# Shaping a nanobody against a Bacillales CDI immunity protein

The target, a CDI immunity protein domain-containing protein from Bacillales: MEDKNKKLVNYYFQVLGDDRFLKVLEKLAGGEGYGIEHVWCVFAEDYEEWEEDYFGDEGIAFYFDYPAVEEDEEVIIDYETLFIYLKEITGDYIARHPENESEIEKYMNKIKERYQIKKSWKVNHLGGNQ

The starting nanobody (VHH): QVQLQESGGGLVQAGGSLRLSCAASGSITRRNGWGWYRQAPGKQRELVAAINRLEITKYANSVKGRFTISRDNAANTVYLQMNSLKPEDTAVYYCNVTKRVGLDGKEEYWGQGTQVTVSS

The site combines target strands bearing W40, Y63 and E74 with acidic loops that include E49 to F55, D65 and D72. Numbering runs sequentially along each chain, not by an antibody scheme. All structures and binding effects here come from computation rather than measurement. Each variant is built on the running best and compared with it, and mutations are always in the binder.

## CDR1 and CDR3

Problem: Binder R31 lies against target Y63 and forms a salt bridge with D65. Binder N32 has no lasting contact, and L103 rests on target G33, Y34 and W40. If you tried R31->H, N32->L and L103->F, what would you anticipate?

Solution: A large predicted decline, so the start remains the running best. No reliable pose emerges. Histidine is shorter than arginine and mostly neutral, so it may forfeit the salt bridge, though any of these mutations could contribute.

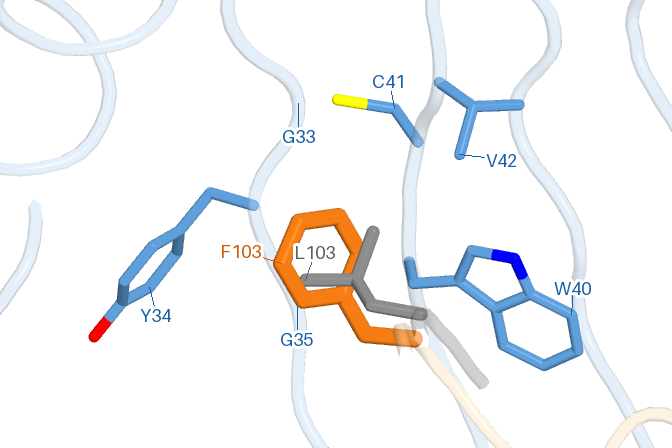
L103->F near target G33, Y34 and W40, with the old side chain gray, the new one orange and target residues blue. Only one of the repeated predictions is pictured each time, with dashes for its possible hydrogen bonds; the description keeps to bonds found in a majority of the models.

Problem: In CDR3, V101 grazes target W40 and K106 forms a salt bridge with target E52. Should I expect V101->I and K106->R to boost binding?

Solution: Yes, a boost is predicted, and both mutations are carried forward. I101 lightly touches target H38 as well as W40, and R106 keeps the salt bridge. Isoleucine's extra bulk and arginine's broader charged group could each help.

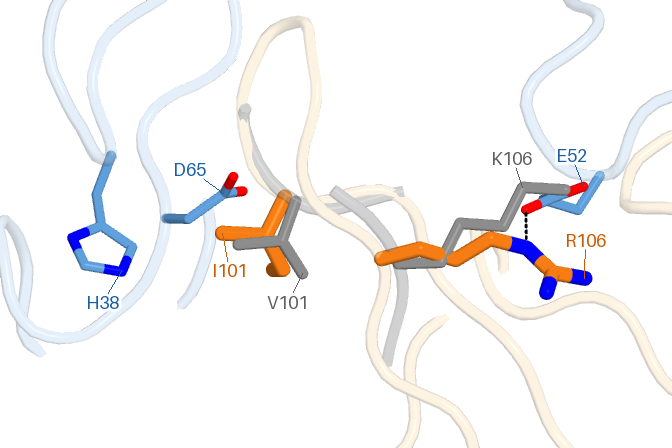
K106->R and V101->I with target H38, E52 and D65.

## CDR2 and its neighbouring loops

Problem: Binder R31 meets target Y63 and D65. In CDR2, R53 lies against target D53 and Y54, hydrogen-bonds to Y63 and pairs with E74. How would you characterise the impact of R31->I and R53->H?

Solution: The bound state is predicted to be strongly destabilised, and the variant is dropped. It has no dependable pose, plausibly because both arginines supplied charge that this acidic surface favours.

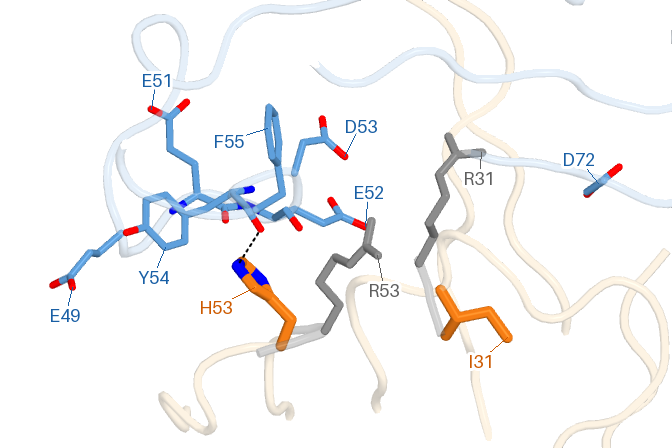
R53->H and R31->I with target E52, D53, Y54 and D72.

Problem: Binder R31 contacts target Y63 and D65, while I56 in CDR2 rests on target E49 and Y54. What verdict would you give R31->Y with I56->M?

Solution: Very unfavourable; predicted binding falls sharply and neither is kept. The pose becomes uncertain. Tyrosine cannot replace a salt bridge, although the flexible methionine may share the blame.

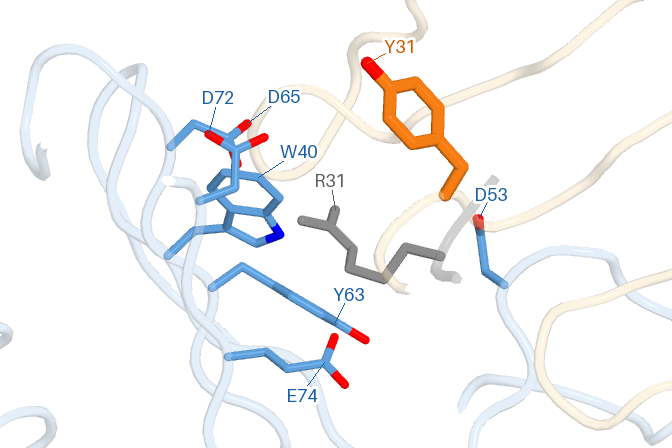
R31->Y with target Y63, D65 and D72.

Problem: In the running best, R30 of CDR1 only brushes target E74, and L103 covers target G33, Y34 and W40. Would R30->N and L103->N make the binder better?

Solution: Probably not; predicted binding looks unchanged, so the running best stays. N30 makes no lasting contact. N103 still meets target Y34 and W40 and hydrogen-bonds to the backbone of G35 and C41, perhaps trading nonpolar contact for polar bonds of similar worth.

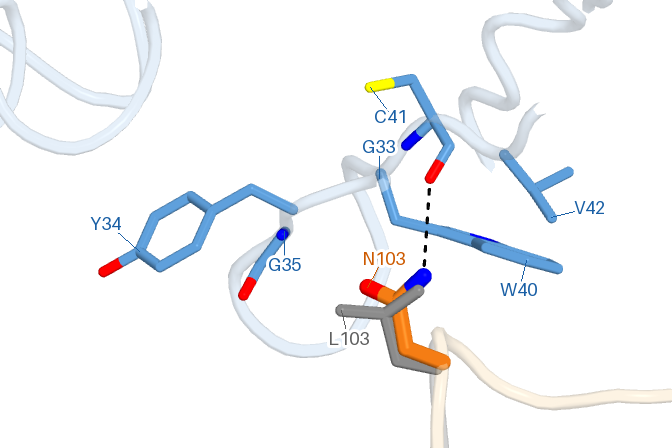
L103->N with target Y34, G35, W40 and C41.

Problem: Binder L54 sits on target Y54 and F55, I56 sits on target E49 and Y54, and T98 in CDR3 grazes target E52. Do L54->N, I56->V and T98->K favour binding or disfavour it?

Solution: They strongly disfavour it in the prediction and are discarded. N54 touches target Y54 and bonds to its backbone but loses F55, while V56 keeps only target E49. K98 lies against target E52, and binder R100 loses its salt bridge to target E51. Thinner cover over the aromatic rings and a disturbed CDR3 are both plausible causes.

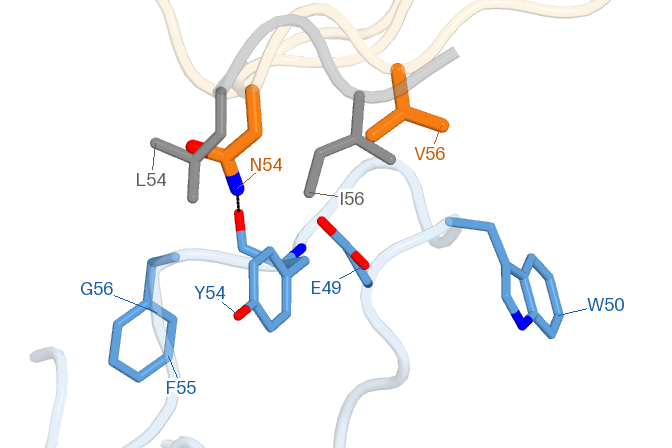
L54->N and I56->V with target E49, Y54 and F55.

## Around target E52

Problem: Binder R30 and T98 lightly touch target E74 and E52, respectively. If you tried R30->S and T98->S, what would you anticipate?

Solution: Essentially no predicted change, and the pair is not adopted. S30 has no stable contact, S98 hydrogen-bonds to target E52, and binder L103 gains target V42. These gains may be small or offset by the lost charge.

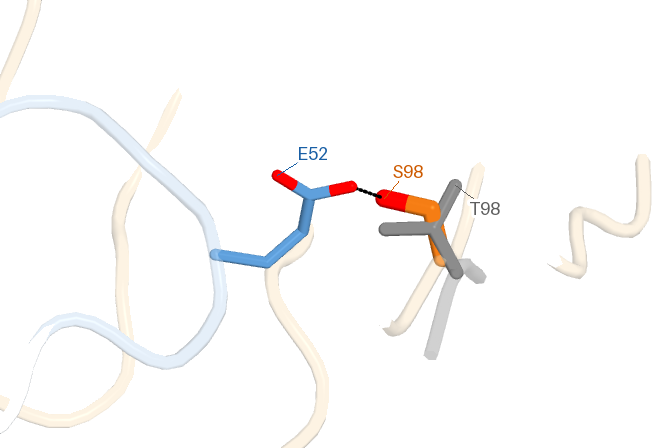
T98->S beside target E52.

Problem: Binder R31 meets target Y63 and D65. Binder N52 touches target E52 and bonds to the backbone of E49 and E51. Binder R100 lies against target W40, Y47 and D53 and pairs with E51. Should I expect R31->K, N52->H and R100->K to boost binding?

Solution: No, expect a steep predicted decline; the running best stands. No trustworthy pose is found even though the lysines preserve charge. Arginine's shape, asparagine's backbone bonds or both may therefore matter.

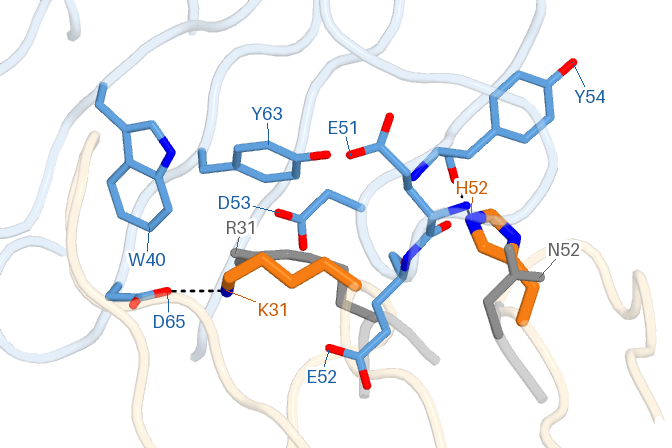
N52->H and R31->K with target E51, E52, Y63 and D65.

Problem: Binder R30 brushes target E74, binder G33 in CDR1 brushes target E52, and R106 pairs with that same glutamate. How would you characterise the impact of R30->K, G33->R and R106->K?

Solution: The modelled bound state is greatly destabilised, and none is kept. K30 makes no lasting contact and K106 retains the salt bridge. R33 now presses on target E52 while binder N52 loses it, suggesting that a large side chain crowds the space glycine left open.

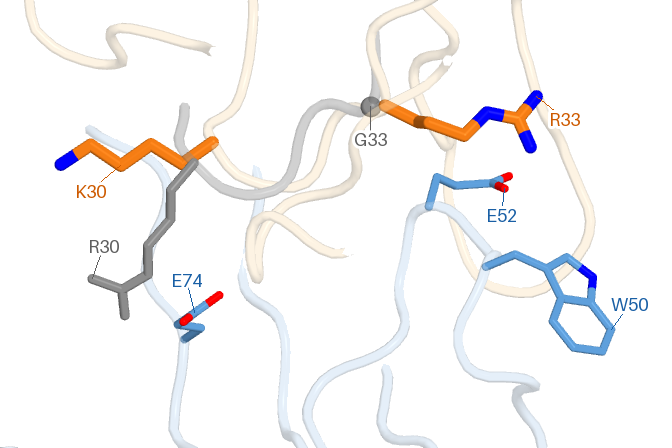
G33->R and R30->K with target W50, E52 and E74.

Problem: Binder R30 grazes target E74, and R106 forms a salt bridge with target E52. What verdict would you give R30->S with R106->K?

Solution: Unfavourable; predicted binding goes down, so the running best holds. S30 loses the light contact, and K106 still pairs with target E52. Since R30->S appeared in a neutral variant, lysine is the likelier cause, though the contacts do not show why.

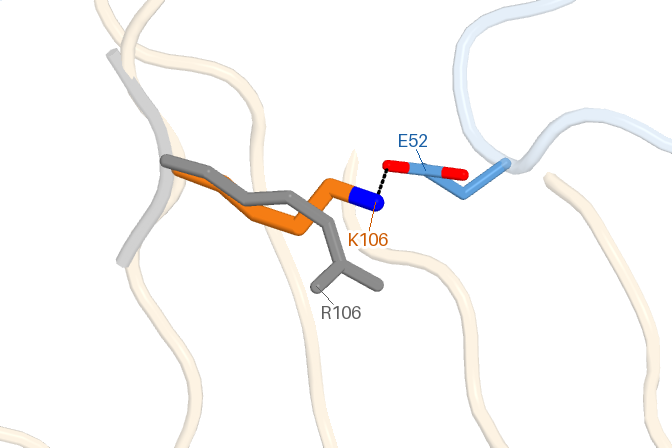
R106->K beside target E52.

Problem: Binder R30 brushes target E74, T98 brushes target E52, and G102 in CDR3 brushes target E37 and W40. Would R30->S, T98->S and G102->S make the binder better?

Solution: Probably, yes; predicted binding improves and all are carried forward. S30 stays clear of the target, S98 bonds to target E52, and S102 keeps glycine's light contacts. Binder I101 gains a backbone hydrogen bond to target W40, N52 reaches target W50, and L103 reaches target V42. The first two mutations were neutral together, so G102->S makes the difference in this background, perhaps by steadying the loop.

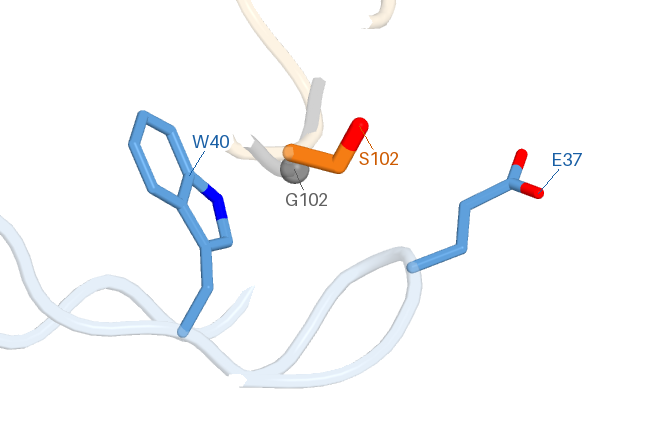
G102->S with target E37 and W40.

## The wider acidic and aromatic face

Problem: Binder R31 now contacts target Y63 and pairs with D53 and D65, while L54 rests on target Y54 and F55. Do R31->Y and L54->Y favour binding or disfavour it?

Solution: They are predicted to disfavour it heavily and are set aside. No convincing pose remains. Lost salt bridges are a likely reason, and a bulkier ring at binder position 54 may also fit poorly.

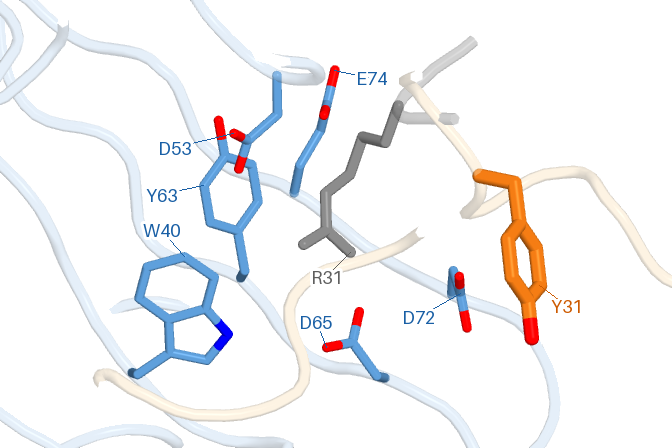
R31->Y, with the variant laid onto the earlier design's pose, near target D53, Y63 and D65.

Problem: In CDR3, K99 forms a salt bridge with target D72, and R106 with target E51 and E52. If you tried K99->H and R106->L, what would you anticipate?

Solution: A large predicted decline, leaving the running best in place. H99 has no lasting contact and L106 only grazes target E52. Binder R31 also loses target D53, and R53 loses a backbone bond to target E52. Removing positive charge from both positions probably explains much of this.

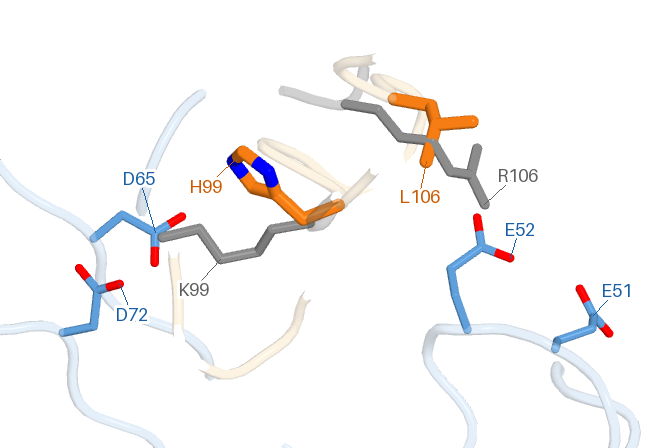
R106->L and K99->H with target E51, E52, D65 and D72.

Problem: Neither E55 in CDR2 nor G105 in CDR3 makes regular contact with the target. Should I expect E55->D and G105->T to boost binding?

Solution: Yes, a boost is predicted, and both join the running best. D55 stays out of contact and T105 just reaches target E37. Binder T29 gains a hydrogen bond to target D72, R31 switches a salt bridge from target D53 to D72, and R53 moves a hydrogen bond from the backbone of target E52 to that of D53. The benefit seems indirect and cannot be assigned to either mutation.

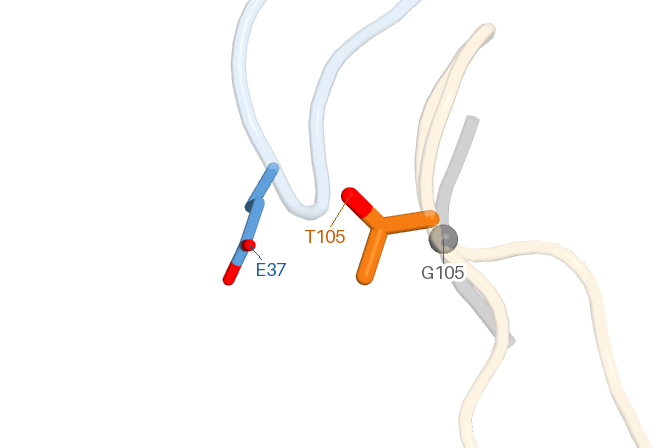
G105->T near target E37.

Problem: Binder R53 bonds to target D53, Y54, Y63 and E74, and S98 bonds to target E52. Binder I101 lies against target E37 and H38, with backbone bonds to H38 and W40. How would you characterise the impact of R53->H, S98->N and I101->M?

Solution: The predicted bound state is destabilised, so the variant is dropped. H53 bonds only to the backbone of target E52, and N98 merely grazes that residue. M101 keeps isoleucine's contacts and adds target D65. Binder T29 and R31 lose target D72, though R31 regains D53. The lost polar network probably outweighs methionine's reach.

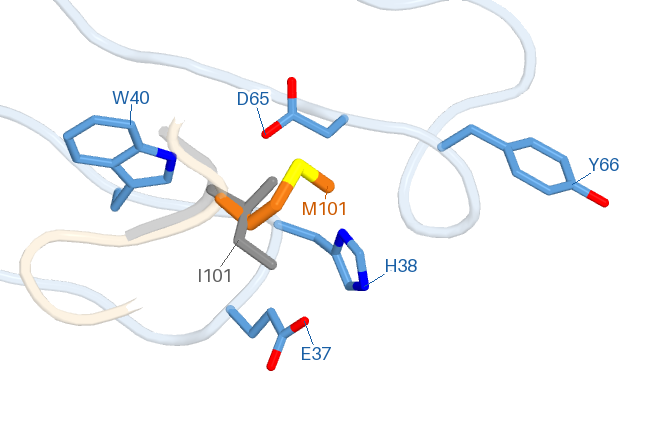
I101->M with target E37, H38, W40 and D65.

Problem: Binder I101 contacts target E37, H38 and W40, and R106 pairs with target E51 and E52. What verdict would you give I101->V with R106->K?

Solution: Unfavourable; computed binding goes down and neither is kept. V101 preserves its contacts, but K106 pairs only with target E52. Binder T29 loses its hydrogen bond to target D72, and S102 loses target E37. Arginine's ability to span neighbouring carboxylates may matter, although valine could contribute too.

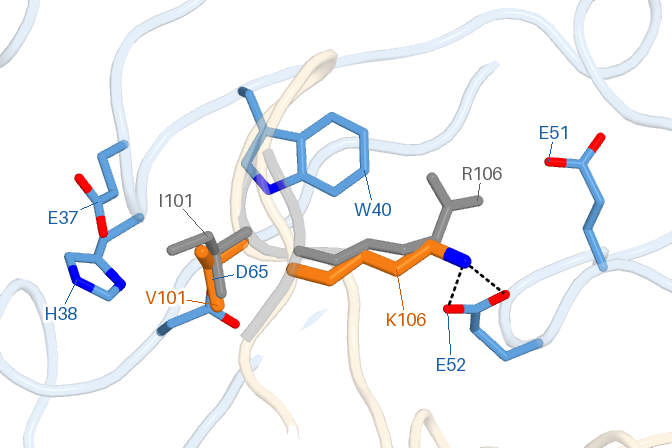
I101->V and R106->K with target E37, H38, E51 and E52.

Problem: Binder R31 lies against target Y63 and pairs with D65 and D72. Binder R100 lies against target W40, Y47 and D53 and pairs with E51. Would R31->S and R100->F make the binder better?

Solution: Probably not; predicted binding looks far worse, and both are rejected. S31 only brushes target E52 and D53. F100 keeps the packing and adds target E52, but has no salt bridge. Binder T29, N52 and R53 also lose contacts. Aromatic packing apparently cannot make up for both missing charges.

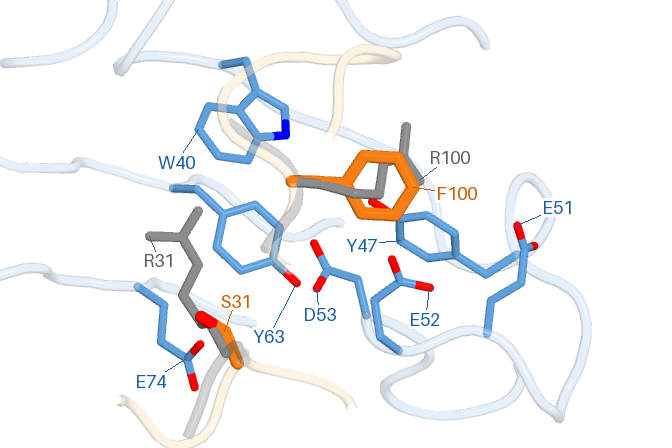
R100->F and R31->S with target W40, Y47, E51 and Y63.

## What the target wants

The best design overall carries R30->S, E55->D, T98->S, V101->I, G102->S, G105->T and K106->R. Its predicted binding is far better than the start's, and its interface is modelled with confidence.

Its sequence: QVQLQESGGGLVQAGGSLRLSCAASGSITSRNGWGWYRQAPGKQRELVAAINRLDITKYANSVKGRFTISRDNAANTVYLQMNSLKPEDTAVYYCNVSKRISLDTREEYWGQGTQVTVSS

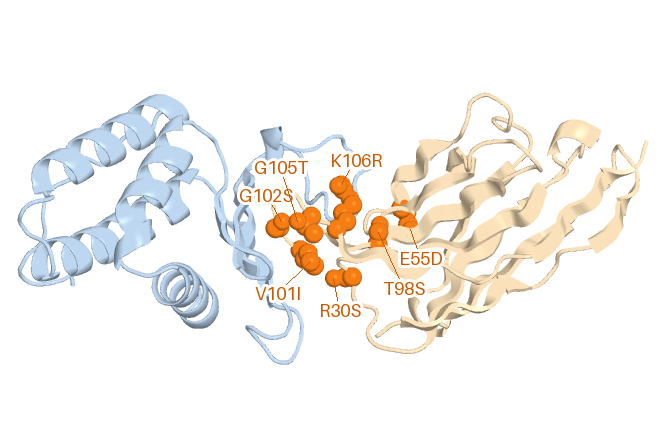
The final complex, with the target pale blue, the binder pale orange and side chains that differ from the start as orange spheres.

The predictions favour positive side chains facing the target's acids: binder R31 and K99 at D65 and D72, R53 at E74, R100 at E51, and R106 at E51 and E52. They also favour nonpolar cover, with binder L54 and I56 over target Y54 and its neighbours, and I101 against target E37 and H38. Small polar residues suit the rest: binder T29 bonds to target D72, N52 to the backbone of target E49 and E51, and S98 to target E52, while S102 may steady CDR3. Binder position 30 seems tolerant, and position 103 appears to accept leucine or asparagine.

The predictions argue against replacing those central arginines, even with lysine, against putting bulk at binder G33, and against thinning the CDR2 cover. Every variant that replaces R31 is predicted to be far worse, but each carries other mutations too, so these remain inferences from combined changes.